The target is the DHRS7 protein of Branchiostoma lanceolatum.

Target sequence: MPDLKEKVAIITGASSGIGRGTAVEFAQLGAHLALTGRNQEKLQATAKACVEAGTPQDKILLVTGDICDEQLQKNLVEQTVQKFGRVDVLVMTLS

Starting nanobody, numbered sequentially like the target: QVQLQESGGGLVQAGGSLRLTCALSERIENLVLLGWFRQPPGKEREFVASLAWSDGKAHYTDSVKGRFTISRDNAENTLYLQMNSLKTEDTAVYYCAALTLTSLRGFRFYYYWGQGTQVTVSS

The two are predicted to dock like this:
């Protein structure tokens, strides 16, 4: 019921499994997305599924890498705030 | 302890202007974003404007674009919100916020919030 219109969510582990499913569900609710995962091709597939679910491609940020790496964490957050100007939700899916 | 203190709120007629100020008590390590949020009467807190710390890029919610300007003064450790062409729907408590990333152990966000300043726009 509650939508996520214009909310910005960072979702880890988004390449497959629960992380991908969560990303698609958030897209259906109108969220703007920052998605991270280790496999770029799988992450791109998740982004495509999110576009099909209703989130415009220009409202999806992909950052490929290992979320356990502190430099990746910093890059992810900086790119997210530079692109979207906010962070509302963090979803940690450990893979 | 980091504290954020807003000032500059008040009562203003529609079409008027106010400038909000947010003083930070000390430098915030690992700062990623400074911003303004507001809570209208009977509604949840909503995003207004932000500055990305690293490149200074500003973002605005659609309803304030062209009317509000966010800026900062690094020398005085201060964030501003210039609000022009105010409307009655801009009536709210305005909060300053600072988003930080803790990088010591685990990936975690922390928001520091001010206590809020009331803005009331009369018709």

All structures and binding outcomes here are computer predictions, not measurements.

Round one modifies the binder through H59Q, and its predicted affinity falls sharply. In CDR2, H59 hydrogen bonds to the backbone of target residues Q82 and K83 and lies against the stretch from Q82 to G85. With glutamine, no reliable binding arrangement emerges. Glutamine can also donate hydrogen bonds, so the shape of the histidine ring probably matters too.

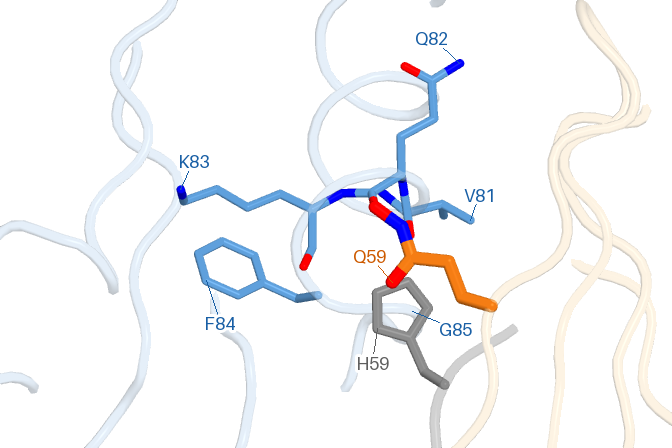
H59Q beside target residues V81 to G85, with the old side chain in gray, the new one in orange and the target in blue. Here and below, any dashes link polar atoms that lie close in one sampled model; the description keeps to bonds found in a majority of the models.

The Y111V variant, made from the same starting template, shows greatly reduced predicted binding. Y111 in CDR3 hydrogen bonds to the target's V87 backbone. Valine is short and has no polar group to offer, and the complex can no longer be modelled with confidence.

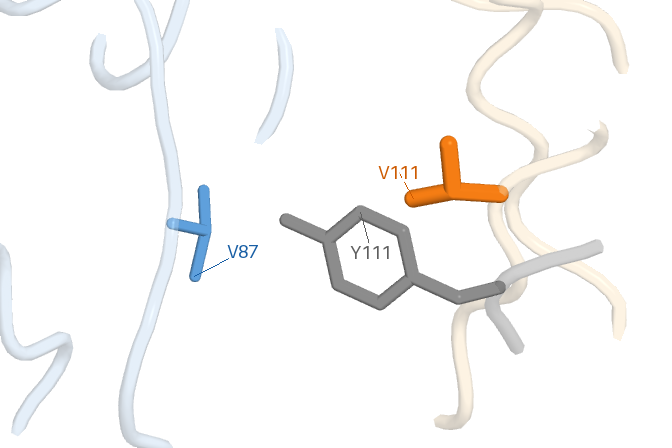
Y111V next to the target's V87.

Here's what S50I does in CDR2: it lowers predicted affinity steeply. The small serine hydrogen bonds to the backbone of target G85, while the isoleucine variant finds no convincing fit. A bulky, nonpolar group likely suits this close approach to the backbone poorly.

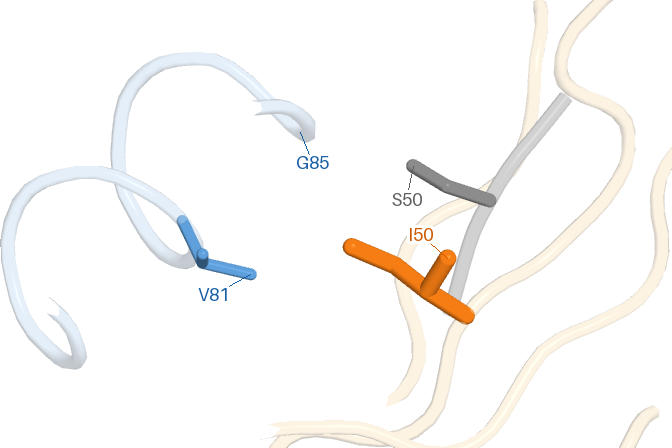
S50I with target residues V81 and G85.

Should S54G be adopted, the target is expected to be held about as tightly. This CDR2 serine hydrogen bonds to the target's Q82, and glycine makes no lasting contact. That bond seems dispensable, but removing it brings no advantage, so the template stays.

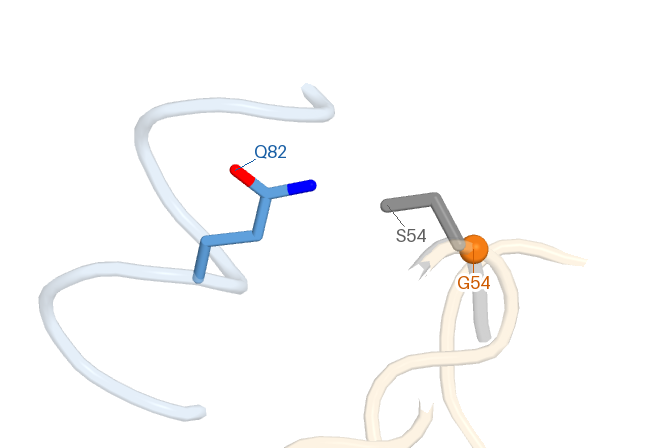
S54G near the target's Q82.

With Y111W, the binder's predicted affinity drops a long way. The tyrosine's bond to the target's V87 backbone again gives way to an uncertain complex. Since neither valine nor a larger aromatic can stand in, the position probably needs a hydroxyl at just the reach tyrosine provides.

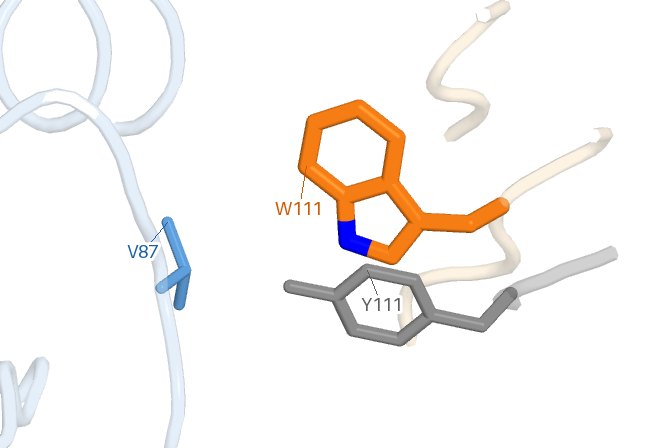
Y111W alongside target V87.

The H59S variant shows much weaker modelled binding. Serine only grazes the target's V81, Q82 and G85, making neither of histidine's backbone bonds, and the binder's A52 loses its packing on V81 and Q82. Serine appears too short to hold this part of CDR2 in place.

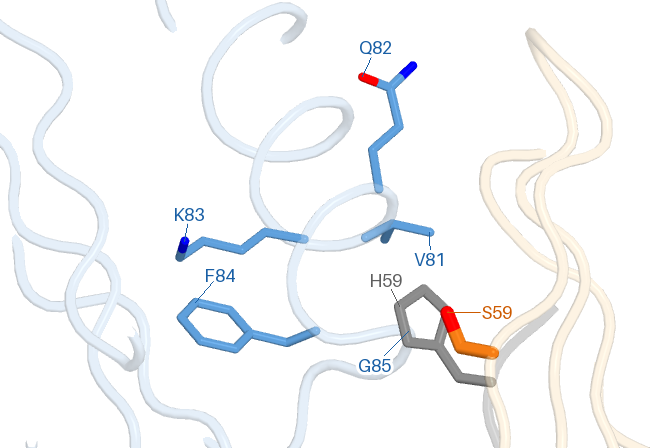
H59S facing target residues V81 to G85.

What does D55I do? It leaves predicted affinity about the same. At this CDR2 position, isoleucine rests against the target's Q82 just as aspartate does. The binder's K57 gains a bond to the Q82 backbone, and its D62 no longer sits near the like-charged target E6, but these changes yield no clear benefit.

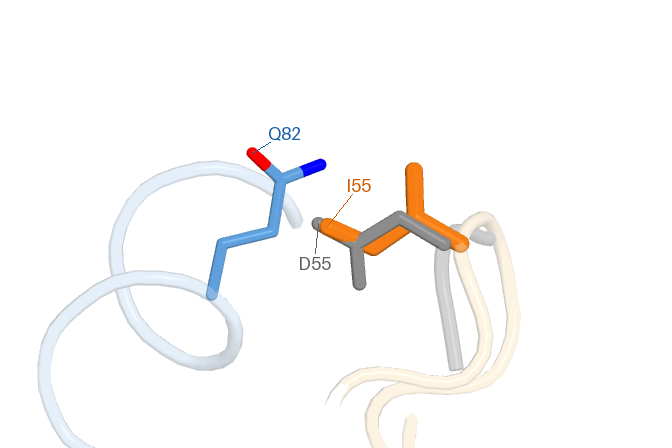
D55I beside the target's Q82.

If D55Y goes in, the predicted hold on the target is again about equal. Tyrosine keeps the contact with target Q82, although the binder's A52 and S54 lose their contacts. In this template, position 55 seems tolerant of quite different side chains. Neither substitution is kept.

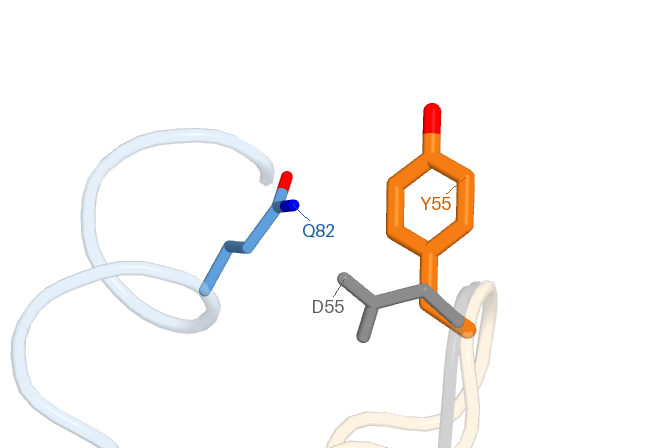
D55Y with target Q82.

Round nine brings L104G to CDR3, and predicted affinity rises. The leucine has no consistent partner, whereas the glycine's backbone hydrogen bonds to the target's Q73. The neighbouring binder residue S103 now touches target K74, while the binder's F107 gives up target L76. Glycine's small size and flexibility may let the loop settle against the helix. L104G joins the template.

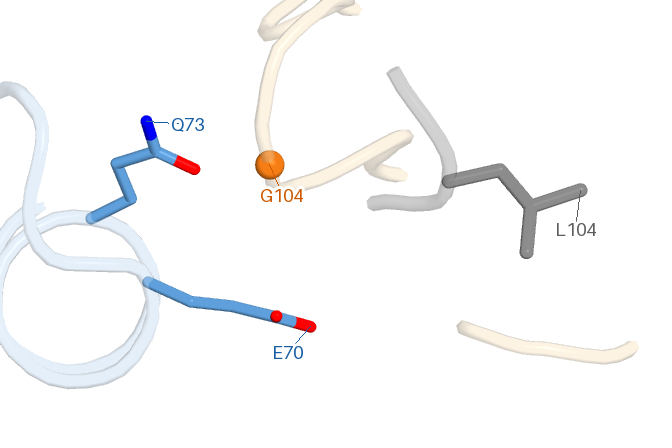
L104G near target E70 and Q73, with the old binder laid onto the new pose.

The A52W variant shows far poorer predicted binding than this new template. Alanine in CDR2 sits against the target's V81 and Q82, while tryptophan contacts E78 and V81. The binder's S54 and D55 both lose Q82, and its L33 loses target G85. The large ring probably crowds the loop away from the end of the helix.

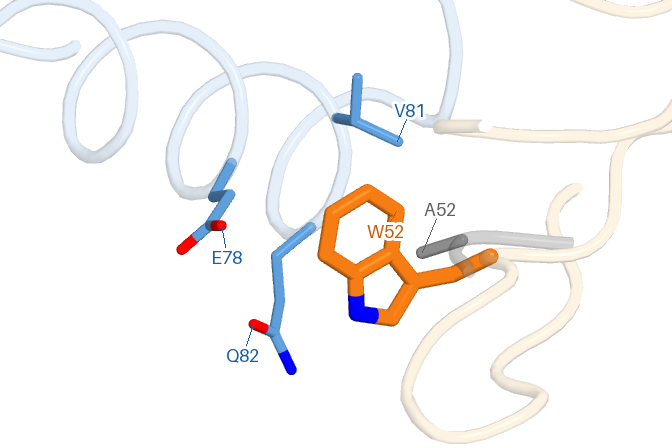
A52W among target residues E78, V81 and Q82.

Here's the effect of A52L: it raises predicted affinity. Leucine keeps both of alanine's target partners, V81 and Q82. The binder's D55 goes from simply touching Q82 to hydrogen bonding with it, and its K57 bonds to the Q82 backbone, though the S54 bond to Q82 and the L33 contact with G85 disappear. Leucine plausibly fills space that alanine leaves open, without tryptophan's bulk. It is carried forward alongside L104G.

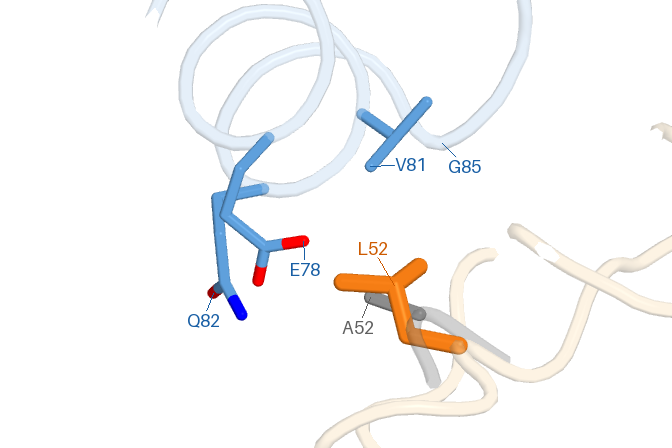
A52L with target residues E78, V81, Q82 and G85.

Should L33A be adopted, the target is expected to be held more weakly. L33 in CDR1 presses against target V81, which alanine hardly reaches. Despite some new packing elsewhere, the binder also loses hydrogen bonds from S54 to target E78 and from S103 to target E70. V81 appears to need a substantial hydrophobic partner here.

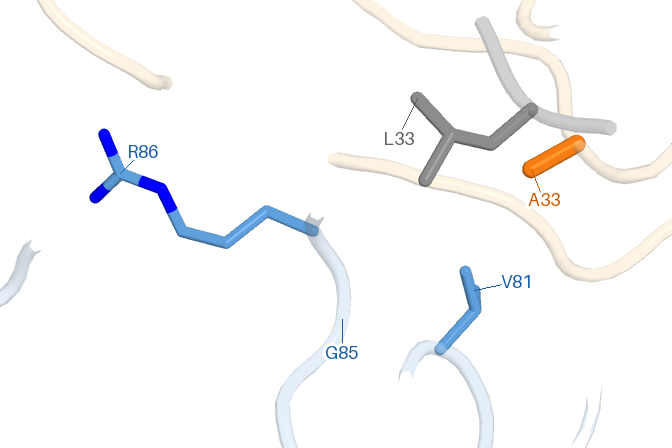
L33A near target V81, G85 and R86.

When H59V modifies the binder, predicted affinity falls heavily. In the current template, histidine bonds to the target's Q82 backbone and lies against F84 and G85. Valine keeps only G85, and the binder's D55 loses its bond to Q82. With glutamine, serine and valine all faring poorly, the likely requirement is a flat ring that can also hydrogen bond.

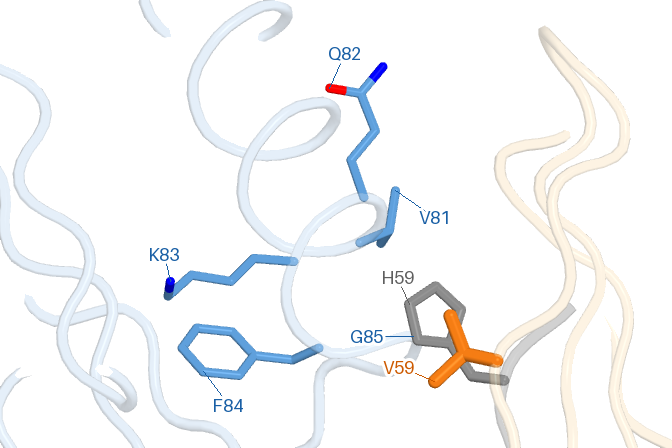
H59V beside target residues V81 to G85.

The D55L variant shows reduced predicted binding. Aspartate now hydrogen bonds to the target's Q82, while leucine merely brushes E78 and Q82. Isoleucine and tyrosine were tolerated before that bond formed, which suggests that the polar side chain has become more valuable since A52L.

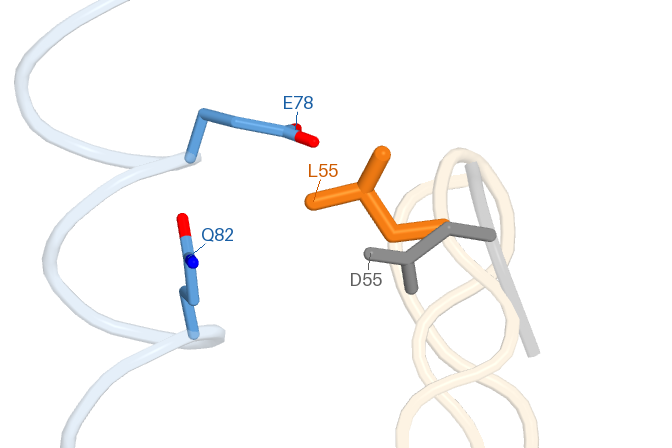
D55L with target E78 and Q82.

As for V32Q, it lowers predicted affinity. V32 in CDR1 touches both V77 and V81 on the target helix, and glutamine retains only V77. The binder's G104 and F107 each gain a contact, but its S54, D55 and S103 each lose a hydrogen bond. A compact nonpolar side chain probably matches the two target valines better than a long polar one.

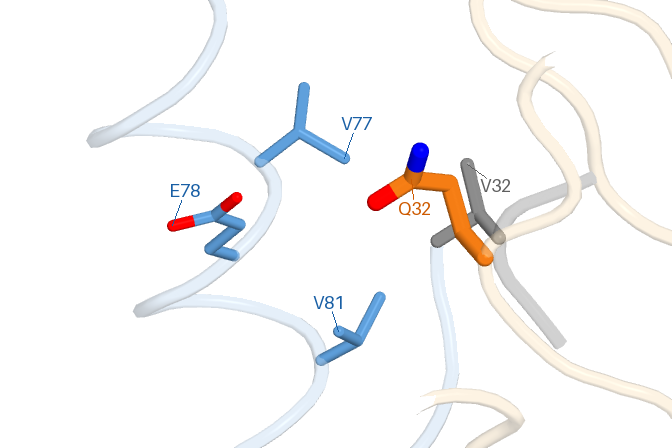
V32Q against target residues V77, E78 and V81.

Adopt F109V, and the target is predicted to be held more tightly. Phenylalanine in CDR3 lies along target residues V87 to L90, whereas valine touches V77 on the helix instead. The contacts alone don't explain the gain, though a smaller side chain may seat the loop more comfortably. F109V enters the template.

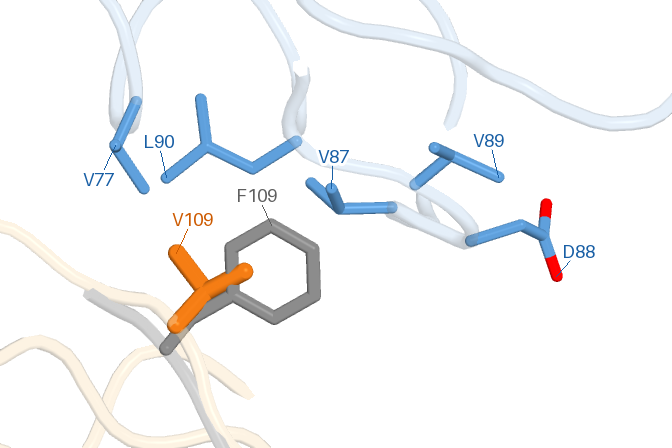
F109V with target V77 and residues V87 to L90.

With F107D in CDR3, predicted affinity plunges. Phenylalanine nestles among the target's I67, Q73, V77, L90 and M92, a largely hydrophobic patch. Aspartate makes only glancing contact with C68 and Q73, and the binder shifts position, losing contacts in CDR1 and CDR2. Placing a charge on this greasy surface is likely costly.

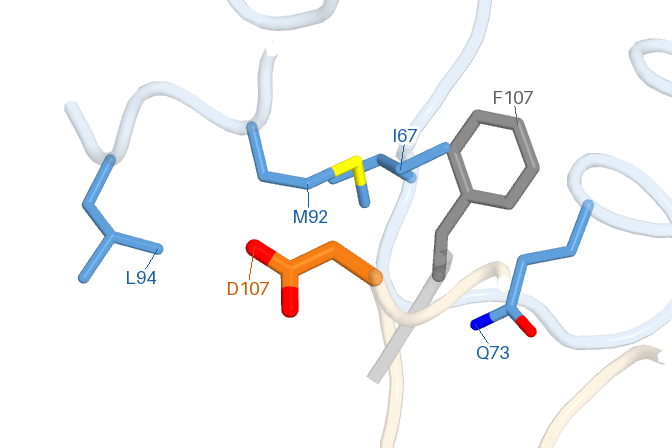
F107D near target I67, Q73, M92 and L94, with the old binder laid onto the new pose.

The F107Y variant shows much reduced predicted binding. Tyrosine keeps the target's Q73, V77 and L90 but loses I67 and M92, and the binder's V109 comes away from V77. Together with the aspartate result, this suggests a site that accepts polar groups poorly, even a single added hydroxyl.

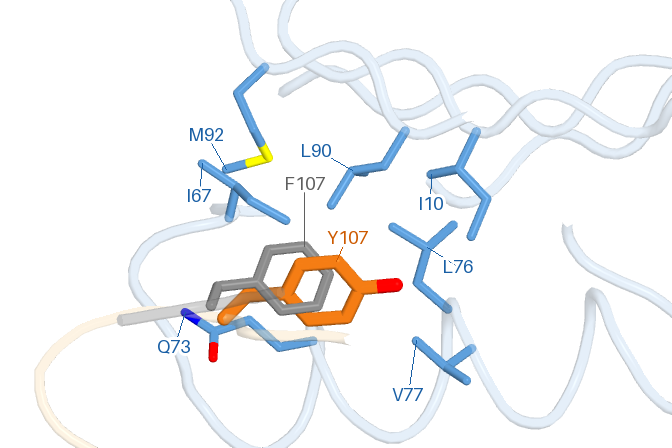
F107Y among target residues including I67, Q73, V77, L90 and M92.

The best design combines A52L, L104G and F109V. It is predicted to bind far better than the starting nanobody, with a confidently modelled interface.

Final sequence: QVQLQESGGGLVQAGGSLRLTCALSERIENLVLLGWFRQPPGKEREFVASLLWSDGKAHYTDSVKGRFTISRDNAENTLYLQMNSLKTEDTAVYYCAALTLTSGRGFRVYYYWGQGTQVTVSS

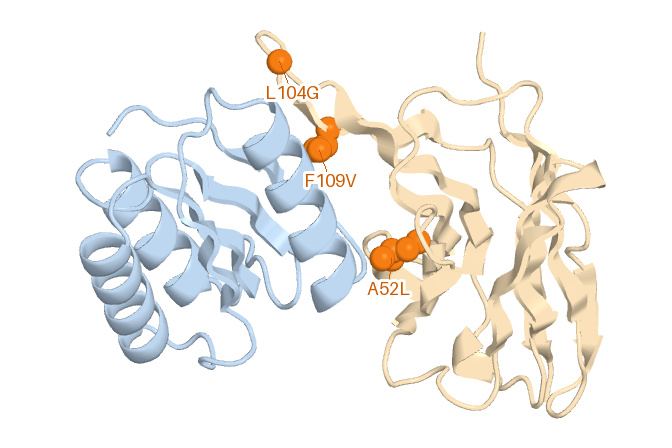
The final complex, with the target in pale blue, the binder in pale orange and the side chains that differ from the start as orange spheres.

On this target, the predictions favor a binder that covers the hydrophobic face around V77 and V81 and hydrogen bonds to the exposed backbone nearby. The binder's H59, S50 and Y111 bond to the backbone of target Q82, G85 and V87 respectively, and every replacement tried for them is predicted to be very costly. The binder's F107 is just as demanding, calling for a nonpolar ring against target I67, L90 and M92.

Around those anchors, the predictions favor moderately sized hydrophobic side chains on the binder: valine at 32 and 109, and leucine at 33 and 52. They also favor glycine at 104, whose backbone reaches target Q73, and aspartate at 55 once it bonds to target Q82. The changes to avoid are polar groups at binder positions 32 and 107, a very large ring at 52, trimming 33 to alanine, and any swap that gives up the backbone bonds made by 50, 59 and 111.